Designing a nanobody against a TfoX N-terminal domain-containing protein

The target is a TfoX N-terminal domain-containing protein from Actinomycetes.

Target sequence: MRRVSTSRSTVDHLLEQLEPLPVRVRAMFGEYGLYCDERFVGVVCDDVLHLKPTAATEGLAEGSPYPGAKPHRIVGADAVEDPALLQRLVAGTAEALPARRR

Starting nanobody, numbered sequentially like the target: QVQLVESGGGPVEAGGSLRLSCAASGRTSSIYAMAWFRQAPGKEREFLSVLDWDIDATSIADSVKGRFTMSRDPAKITVYLQMNGLKPEDTAVYYCAADSSFRSSSGYSVEDYDDWGQGTQVTVSS

The predicted pose of the binder on its target:
Amino acid sequence: MRRVSTSRSTVDHLLEQLEPLPVRVRAMFGEYGLYCDERFVGVVCDDVLHLKPTAATEGLAEGSPYPGAKPHRIVGADAVEDPALLQRLVAGTAEALPARRR
Amino acid sequence: QVQLVESGGGPVEAGGSLRLSCAASGRTSSIYAMAWFRQAPGKEREFLSVLDWDIDATSIADSVKGRFTMSRDPAKITVYLQMNGLKPEDTAVYYCAADSSFRSSSGYSVEDYDDWGQGTQVTVSS
């Protein structure tokens, strides 16, 4: 049995907290990529949202979402339960990133 | 349209190693994930490994974990499958596949992939 690293209920809660931002998720092998306004803004690994380092995520603790990953900014439970803060972090990250490579 | 070309297959003795390559061309900027499958005679295609380009992580089937490793070239859209400790049971045609669709999936099913290579034969003699 393949172990799932992030539960769907965690993702559904994040999406609910992020309404009405234009966010989408894409899952592959139990990890989720989070996209906002067509930018890849971060990953949800082990039930924790990790955002790319941008000016919008300054002040958040840094960590790697999985072994070998580049540093990301860790979104704690306090921020997840504060929709205004969470939305500011996610939308601000998206605004600081280029559109996905095309 | 993404074109995929596998290489690196061939005959090998049991216990040996091979490194397969899959080079992508065409609309490669639309690729979200690439995977390796294999098909032994008379059997269905079997998932081996997948790499997601945005997440930059891999997953590998339990049946080959510890023997097979998937990696990518940082400079081009090319993935590799390093196969060690080969057994006669590994004899198969090995396929590269690419997912260019934005949808959630396991990544483990043939239906998750839009484009496929022609395959490369690996034959492991006892």

All structures and changes in binding here are predicted by computer, not measured.

The binder bearing I to P at position 55 is predicted to stick to the target far worse than the starting design, our baseline. I55, in CDR2, rests against the target's F40, V43 and Y66 and makes a backbone hydrogen bond to Y66. The mutant has no reliable placement on the target. Proline lacks a backbone NH and restricts the loop, either of which may upset this contact.

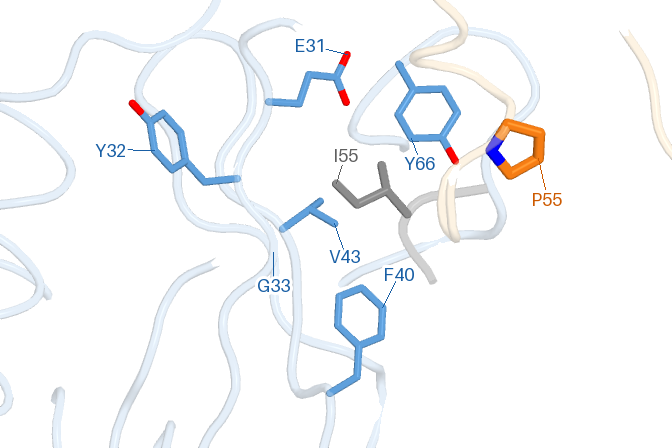
I to P at position 55, overlaid on the earlier pose near target F40, V43 and Y66, with the old side chain gray, the new one orange and target residues blue. Here and below, any dashes link polar atoms that lie close in one sampled model; some don't hold up in repeat predictions, and the text doesn't count them.

With D to L at position 54, predicted binding suffers greatly. D54, also in CDR2, forms a salt bridge with the target's R100, hydrogen-bonds to its Y35 and lies against its F40. Leucine is similar in shape but can make neither polar interaction, which probably explains why no dependable complex emerges.

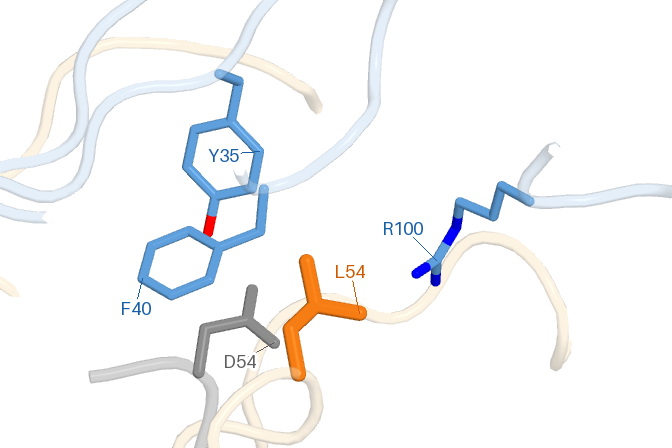
D to L at position 54, with target Y35, F40 and R100.

Given D to G at position 54 and Y to F at position 108, affinity will probably decrease. Glycine gives up the salt bridge and hydrogen bond, only grazing the target's Y35, F40 and K52. In CDR3, phenylalanine lacks the hydroxyl for Y108's hydrogen bond to target R2, and it merely brushes target F29. Either loss could be responsible.

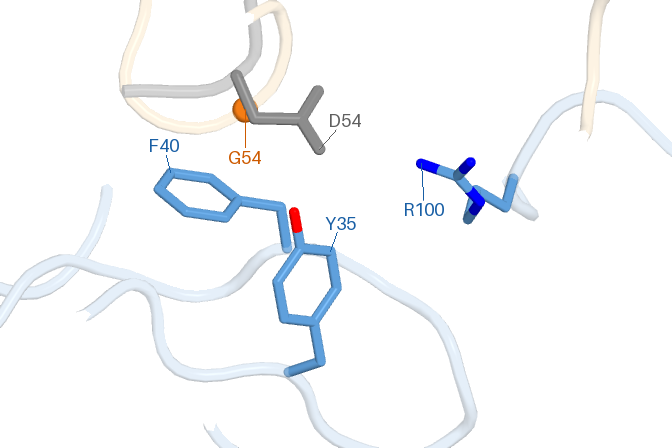
D to G at position 54, with target Y35, F40 and R100.

For binding, D to R at position 54 is predicted to be highly detrimental. The model cannot place this mutant with confidence. A long, positive side chain replaces the partner of target R100, so repulsion and crowding are both plausible.

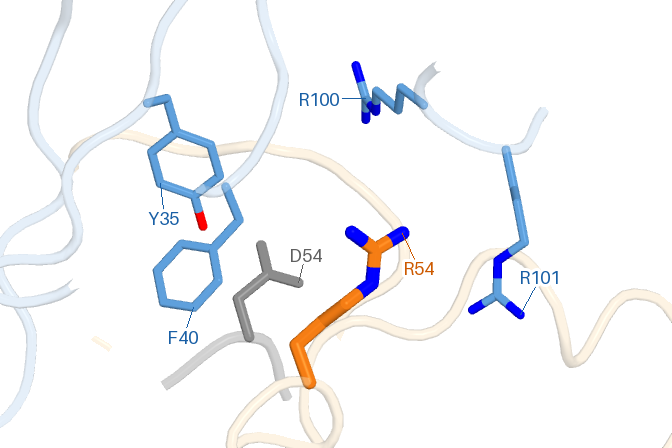
D to R at position 54, with target Y35, F40, R100 and R101.

Incorporating S to N at position 30 is not expected to alter affinity. This CDR1 serine only skims target R100, and asparagine skims R102 instead, so little seems to be at stake. The starting design remains the baseline.

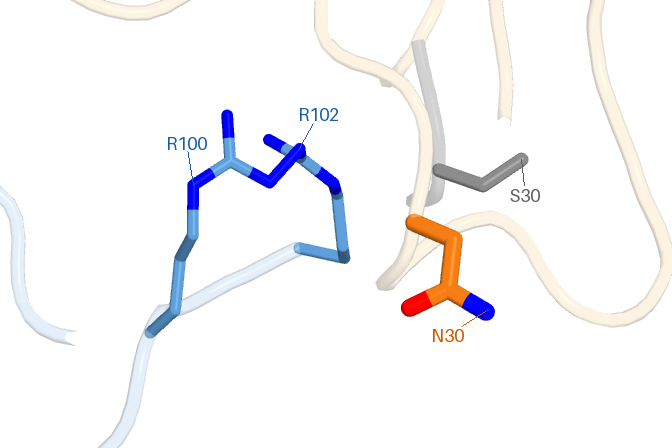
S to N at position 30, with target R100 and R102.

Combining G to L at position 107 with Y to L at position 108 seems to leave predicted affinity intact, and the baseline stays. CDR3 position 107 trades a faint contact with target M28 for one with R26. L108 loses the tyrosine's contacts with target R2 and F29, and binder S29 leaves target R102. Those contacts appear dispensable here, which hints that glycine 54 caused the earlier pair's decline.

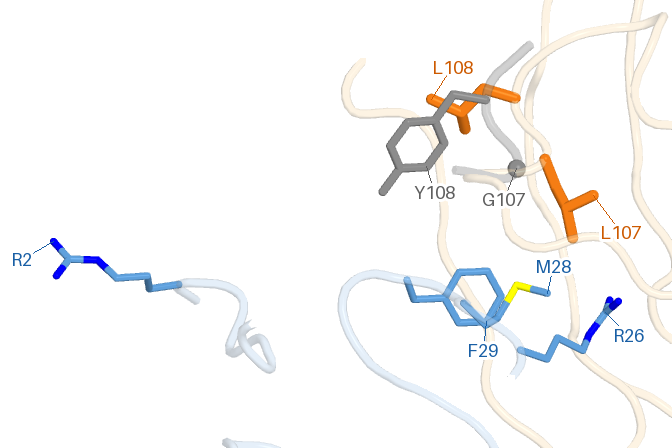
G to L at position 107 and Y to L at position 108, with target R2, R26, M28 and F29.

The binder bearing V to F at position 50 and S to E at position 105 is predicted to stick far worse than the baseline. V50, in CDR2, sits against target F29, while S105, in CDR3, pairs backbone to backbone with the strand residue A27. No credible pose remains. Larger side chains may crowd either spot, but we cannot separate the two.

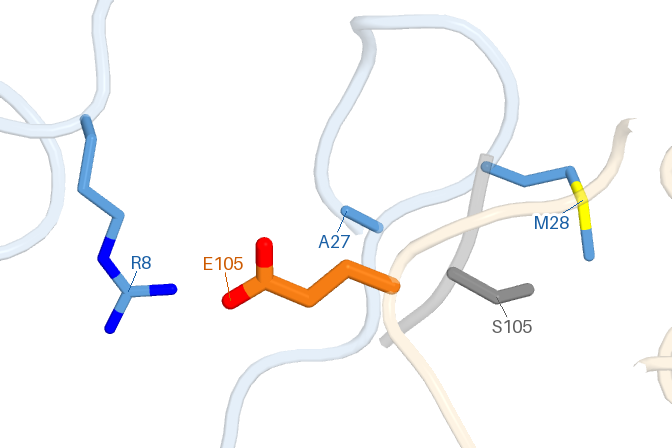
S to E at position 105, overlaid on the earlier pose near target R8, A27 and M28.

With V to L at position 50 and G to F at position 107, modelled binding suffers severely. The original residues lie against target F29 and lightly beside M28, respectively, and the mutant finds no convincing fit. Both enlargements of V50 accompany large losses, suggesting limited room, although neither comes alone.

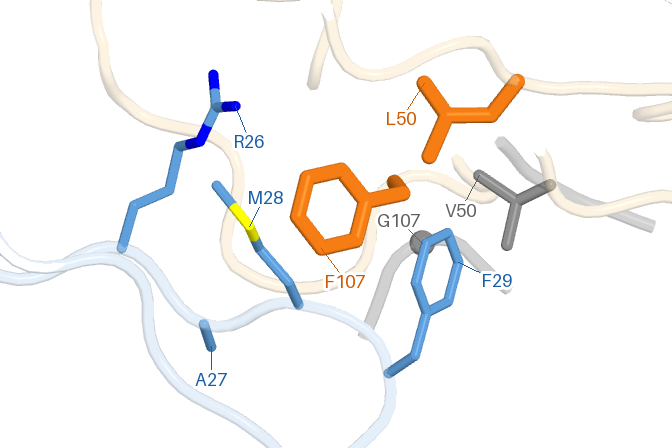
V to L at position 50 and G to F at position 107, with target R26, A27, M28 and F29.

Given Y to A at position 32 and D to E at position 54, affinity will probably fall sharply. The binder's Y32, in CDR1, lies against target R26, Y35 and R100, and alanine removes that broad surface. Glutamate keeps the charge of D54 but holds it farther out. The complex is too uncertain to show which matters more.

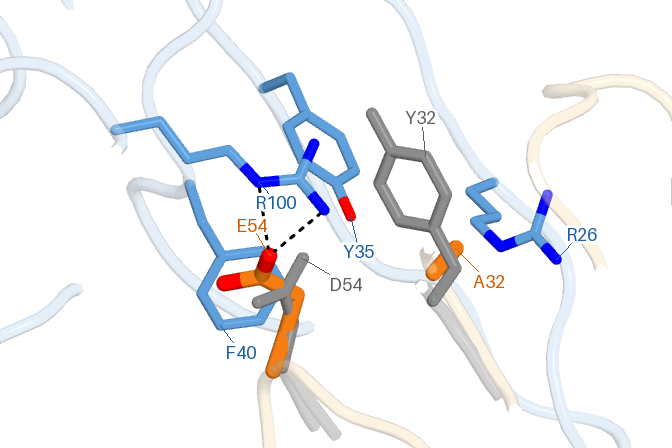
Y to A at position 32 and D to E at position 54, with target R26, Y35, F40 and R100.

For binding, A to Q at position 33 together with W to Y at position 53 is predicted to be beneficial, and this mutant becomes the baseline. In CDR1, A33 grazes target R26 and M28, and glutamine just as lightly meets R26, A27 and F29. Neither residue at CDR2 position 53 holds a consistent contact. Target R26 switches its salt bridge from binder D99 to D54, and binder A57 leaves target Y66. These changes do not clearly explain the gain.

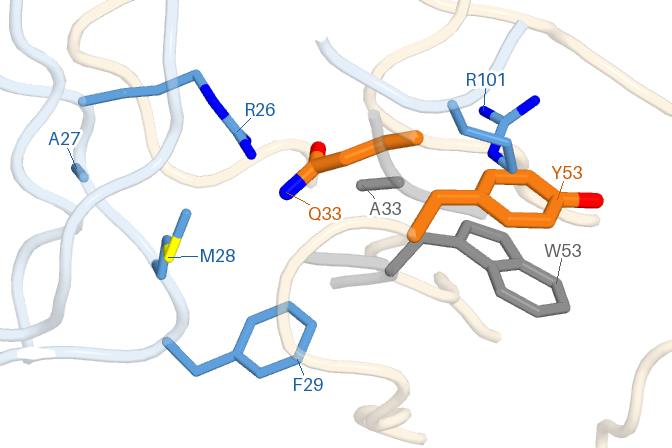
A to Q at position 33 and W to Y at position 53, with target R26, A27, M28, F29 and R101.

Incorporating D to M at position 54 is expected to reduce affinity drastically. D54 now bridges both target R26 and R100 and still hydrogen-bonds to Y35. With uncharged methionine, no trustworthy pose appears. This site seems to need a short acid, and the milder loss with glycine suggests that unsuitable bulk adds to the damage.

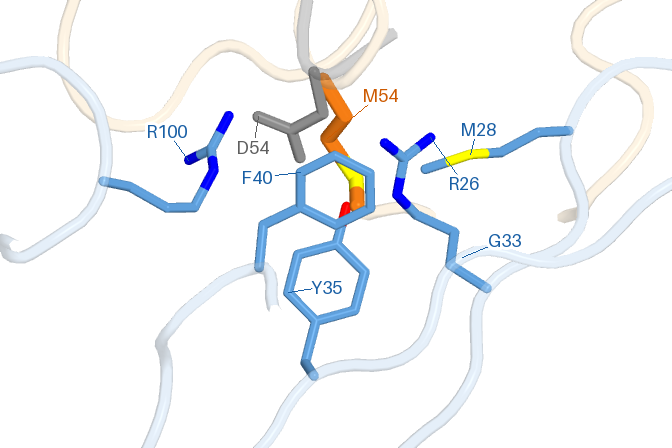
D to M at position 54, overlaid on the earlier pose near target R26, Y35, F40 and R100.

Combining I to F at position 55 with S to F at position 106 seems to enhance predicted affinity, and both mutations enter the baseline. I55 here touches target M28, F29 and F40. Phenylalanine gives up F40 but adds the target's E31, Y32, G33, V43 and Y66, keeping the backbone bond to Y66. In CDR3, S106 has no lasting contact, whereas F106 lies against target F29 and G30. Binder V50 loses target F29. Both rings plausibly bury more nonpolar surface, so they share the credit.

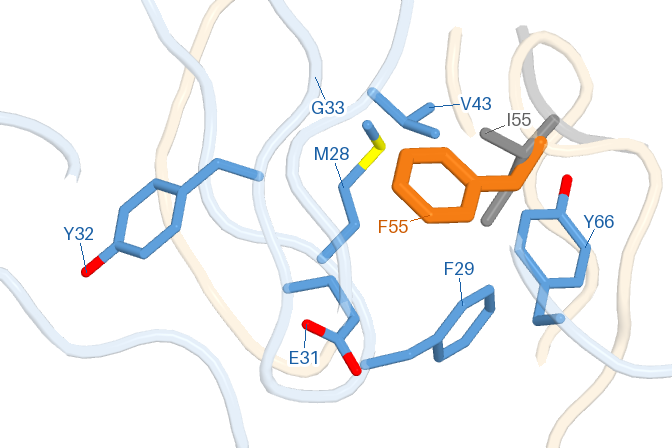
I to F at position 55, with target M28, F29, Y32, V43 and Y66.

The binder bearing D to Q at position 99 is predicted to stick about as well as the baseline, which is retained. In this pose, D99 in CDR3 has no regular partner, so removing its charge apparently costs little. Glutamine just reaches target R26, and binder F106 picks up target A27.

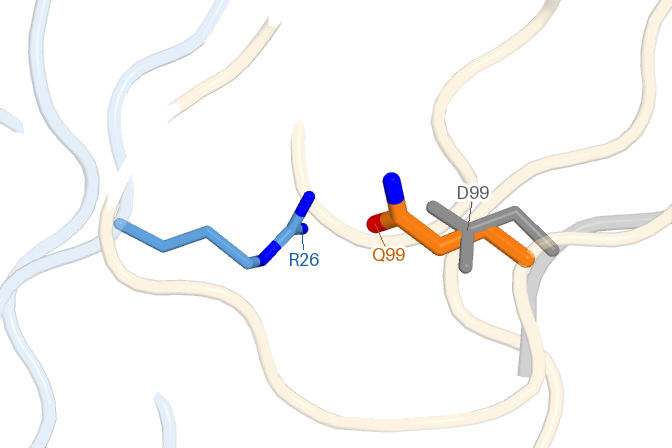
D to Q at position 99, with target R26.

With D to E at position 52 and S to I at position 104, predicted binding suffers badly. In CDR2, E52 keeps the aspartate's salt bridge to target R26 and its contacts with M28 and F29. In CDR3, I104, like the serine, only brushes the strand around target V25. Elsewhere, binder D54 loses its bridge to R26 and F55 leaves target Y32, while V50 and F106 gain contacts. The longer acid may disturb its neighbours, but the contacts hardly explain so large a drop.

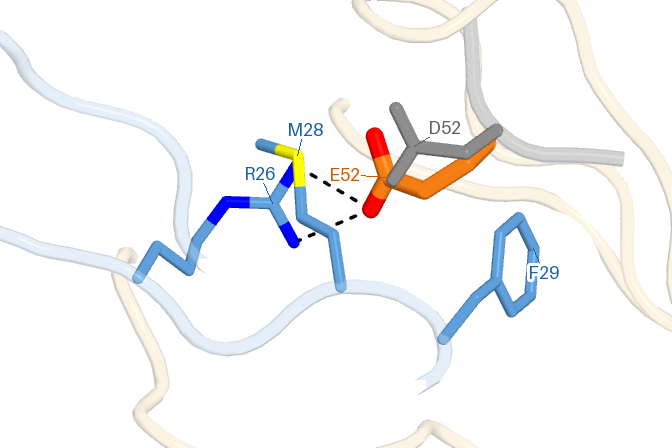
D to E at position 52, with target R26, M28 and F29.

Given Y to L at position 32 and S to W at position 105, affinity will probably decrease steeply. Binder Y32 touches target R26 and R100, but leucine reaches only R26, and binder I31 loses its backbone hydrogen bond to R100. Tryptophan adds only a glancing contact with target M28 to the serine's faint one with A27. The tyrosine may help hold R100 against CDR1, though the bulk at 105 could also be at fault.

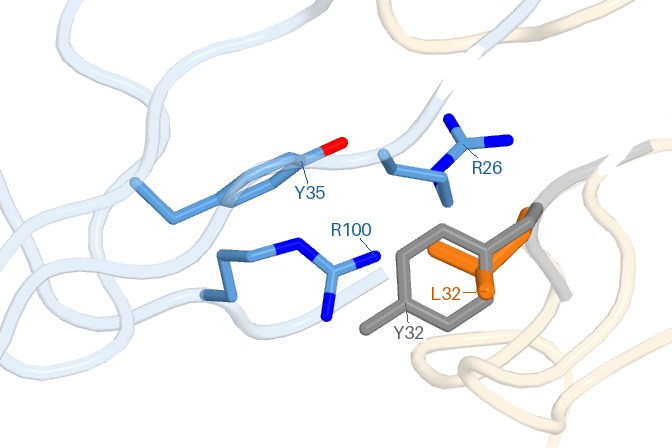
Y to L at position 32, with target R26, Y35 and R100.

For binding, A to F at position 57 together with S to R at position 59 is predicted to be detrimental. Both original CDR2 residues lie against target F29. F57 adds target M28 and Y66, but R59 scarcely meets F29, and binder D52 and F55 lose it too. The larger residues may displace F29 from its neighbours, so an added ring need not help.

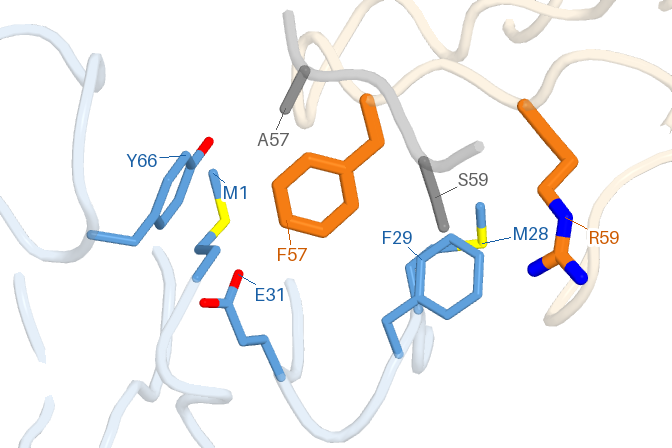
A to F at position 57 and S to R at position 59, with target M28, F29 and Y66.

Incorporating S to D at position 30 is not expected to alter affinity, and the baseline stands. The serine's faint contact with target R100 disappears, and binder V50 gains target M28. Despite the nearby arginines, aspartate forms no salt bridge, so proximity to opposite charge is evidently not enough.

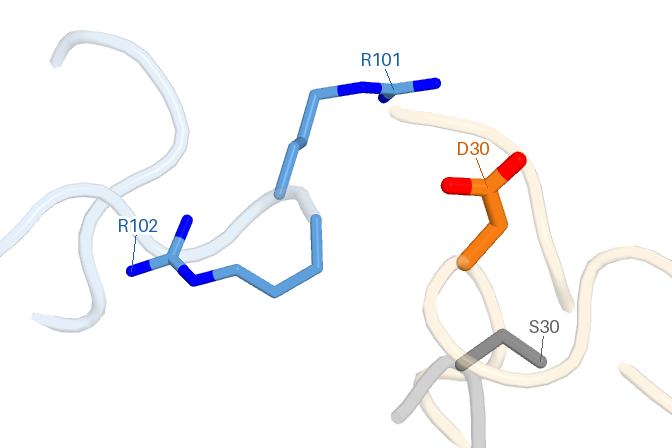
S to D at position 30, with target R101 and R102.

Changing F to L at position 102 seems to enhance predicted affinity, giving a new baseline. This CDR3 phenylalanine covers target R24, V25, R26 and Y35, whereas leucine lies against E38, and the pose shifts. Binder Y32 gains target R24, and Q33 settles against R26 and hydrogen-bonds to the backbone of A27. Binder D52 and F55 lose target F29, and D54 loses its bridge to R26. The smaller side chain may let other residues approach the strand more closely.

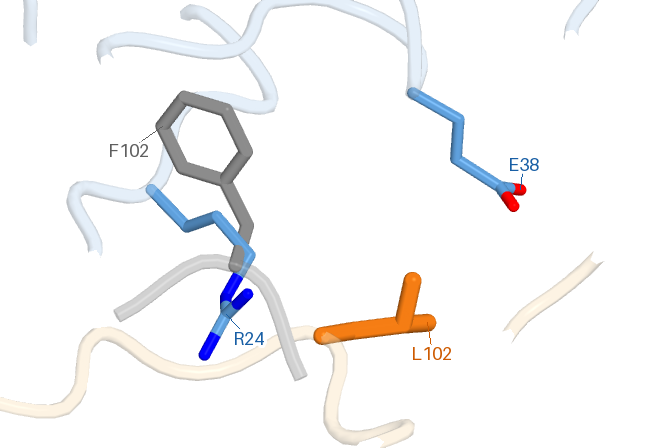
F to L at position 102, with the old binder overlaid on the new pose near target R24 and E38.

The binder bearing D to Q at position 99 is predicted to stick worse than this baseline, so the aspartate stays. In the shifted pose, D99 forms salt bridges with target R24 and R26. Glutamine still touches and hydrogen-bonds to R26 but supplies no charge. Binder Y32 also loses target R24, and F47 and V50 lose F29, despite new contacts from A57 and L102. A mutation that was neutral earlier now hurts, probably because the aspartate has acquired partners.

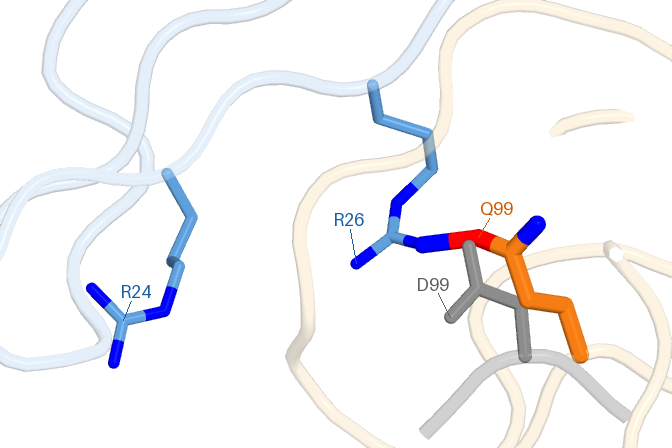
D to Q at position 99, with target R24 and R26.

The best design overall carries Q33, Y53, F55, L102 and F106. It has a confidently modelled interface and is predicted to bind far better than the start.

Final sequence: QVQLVESGGGPVEAGGSLRLSCAASGRTSSIYQMAWFRQAPGKEREFLSVLDYDFDATSIADSVKGRFTMSRDPAKITVYLQMNGLKPEDTAVYYCAADSSLRSSFGYSVEDYDDWGQGTQVTVSS

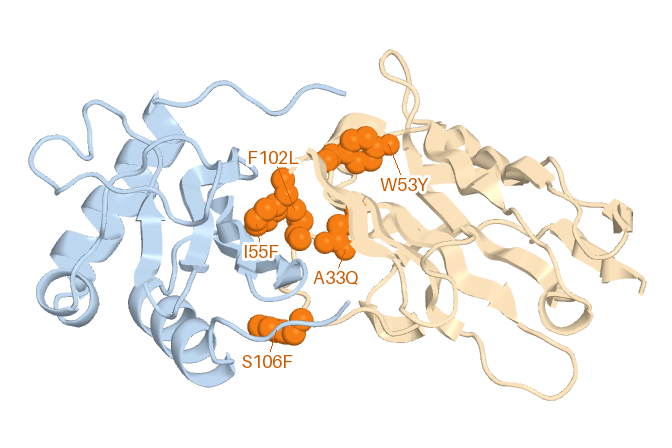
The final complex, with the target pale blue, the binder pale orange and the side chains that differ from the start as orange spheres.

The predictions favor a binder that meets this target's arginines with well-placed acids. Aspartate at binder position 54, engaging target R100 and Y35, has the strongest support. Aspartate at 99 matters once it can reach target R24 and R26. Tyrosine at binder position 32, against target R24, Y35 and R100, also looks worth keeping, though it is never changed alone.

They also favor phenylalanine at 55, over the target's M28, Y32, V43 and Y66, paired with phenylalanine at 106, which ends up against target R8, V25 and Y32. Leucine is preferred to phenylalanine at 102. In the resulting pose, binder Q33, S104 and S105 hydrogen-bond to the backbone of the target strand from V25 to A27, so polar residues, small ones in CDR3, appear to suit this edge.

The predictions argue against proline at 55 and any of the tested replacements for D54. On the weaker evidence of paired mutations, they also discourage larger residues at 50, 52, 57 and 59, around target F29, and at 104 and 105. Binder position 30 tolerates asparagine or aspartate but offers no predicted gain.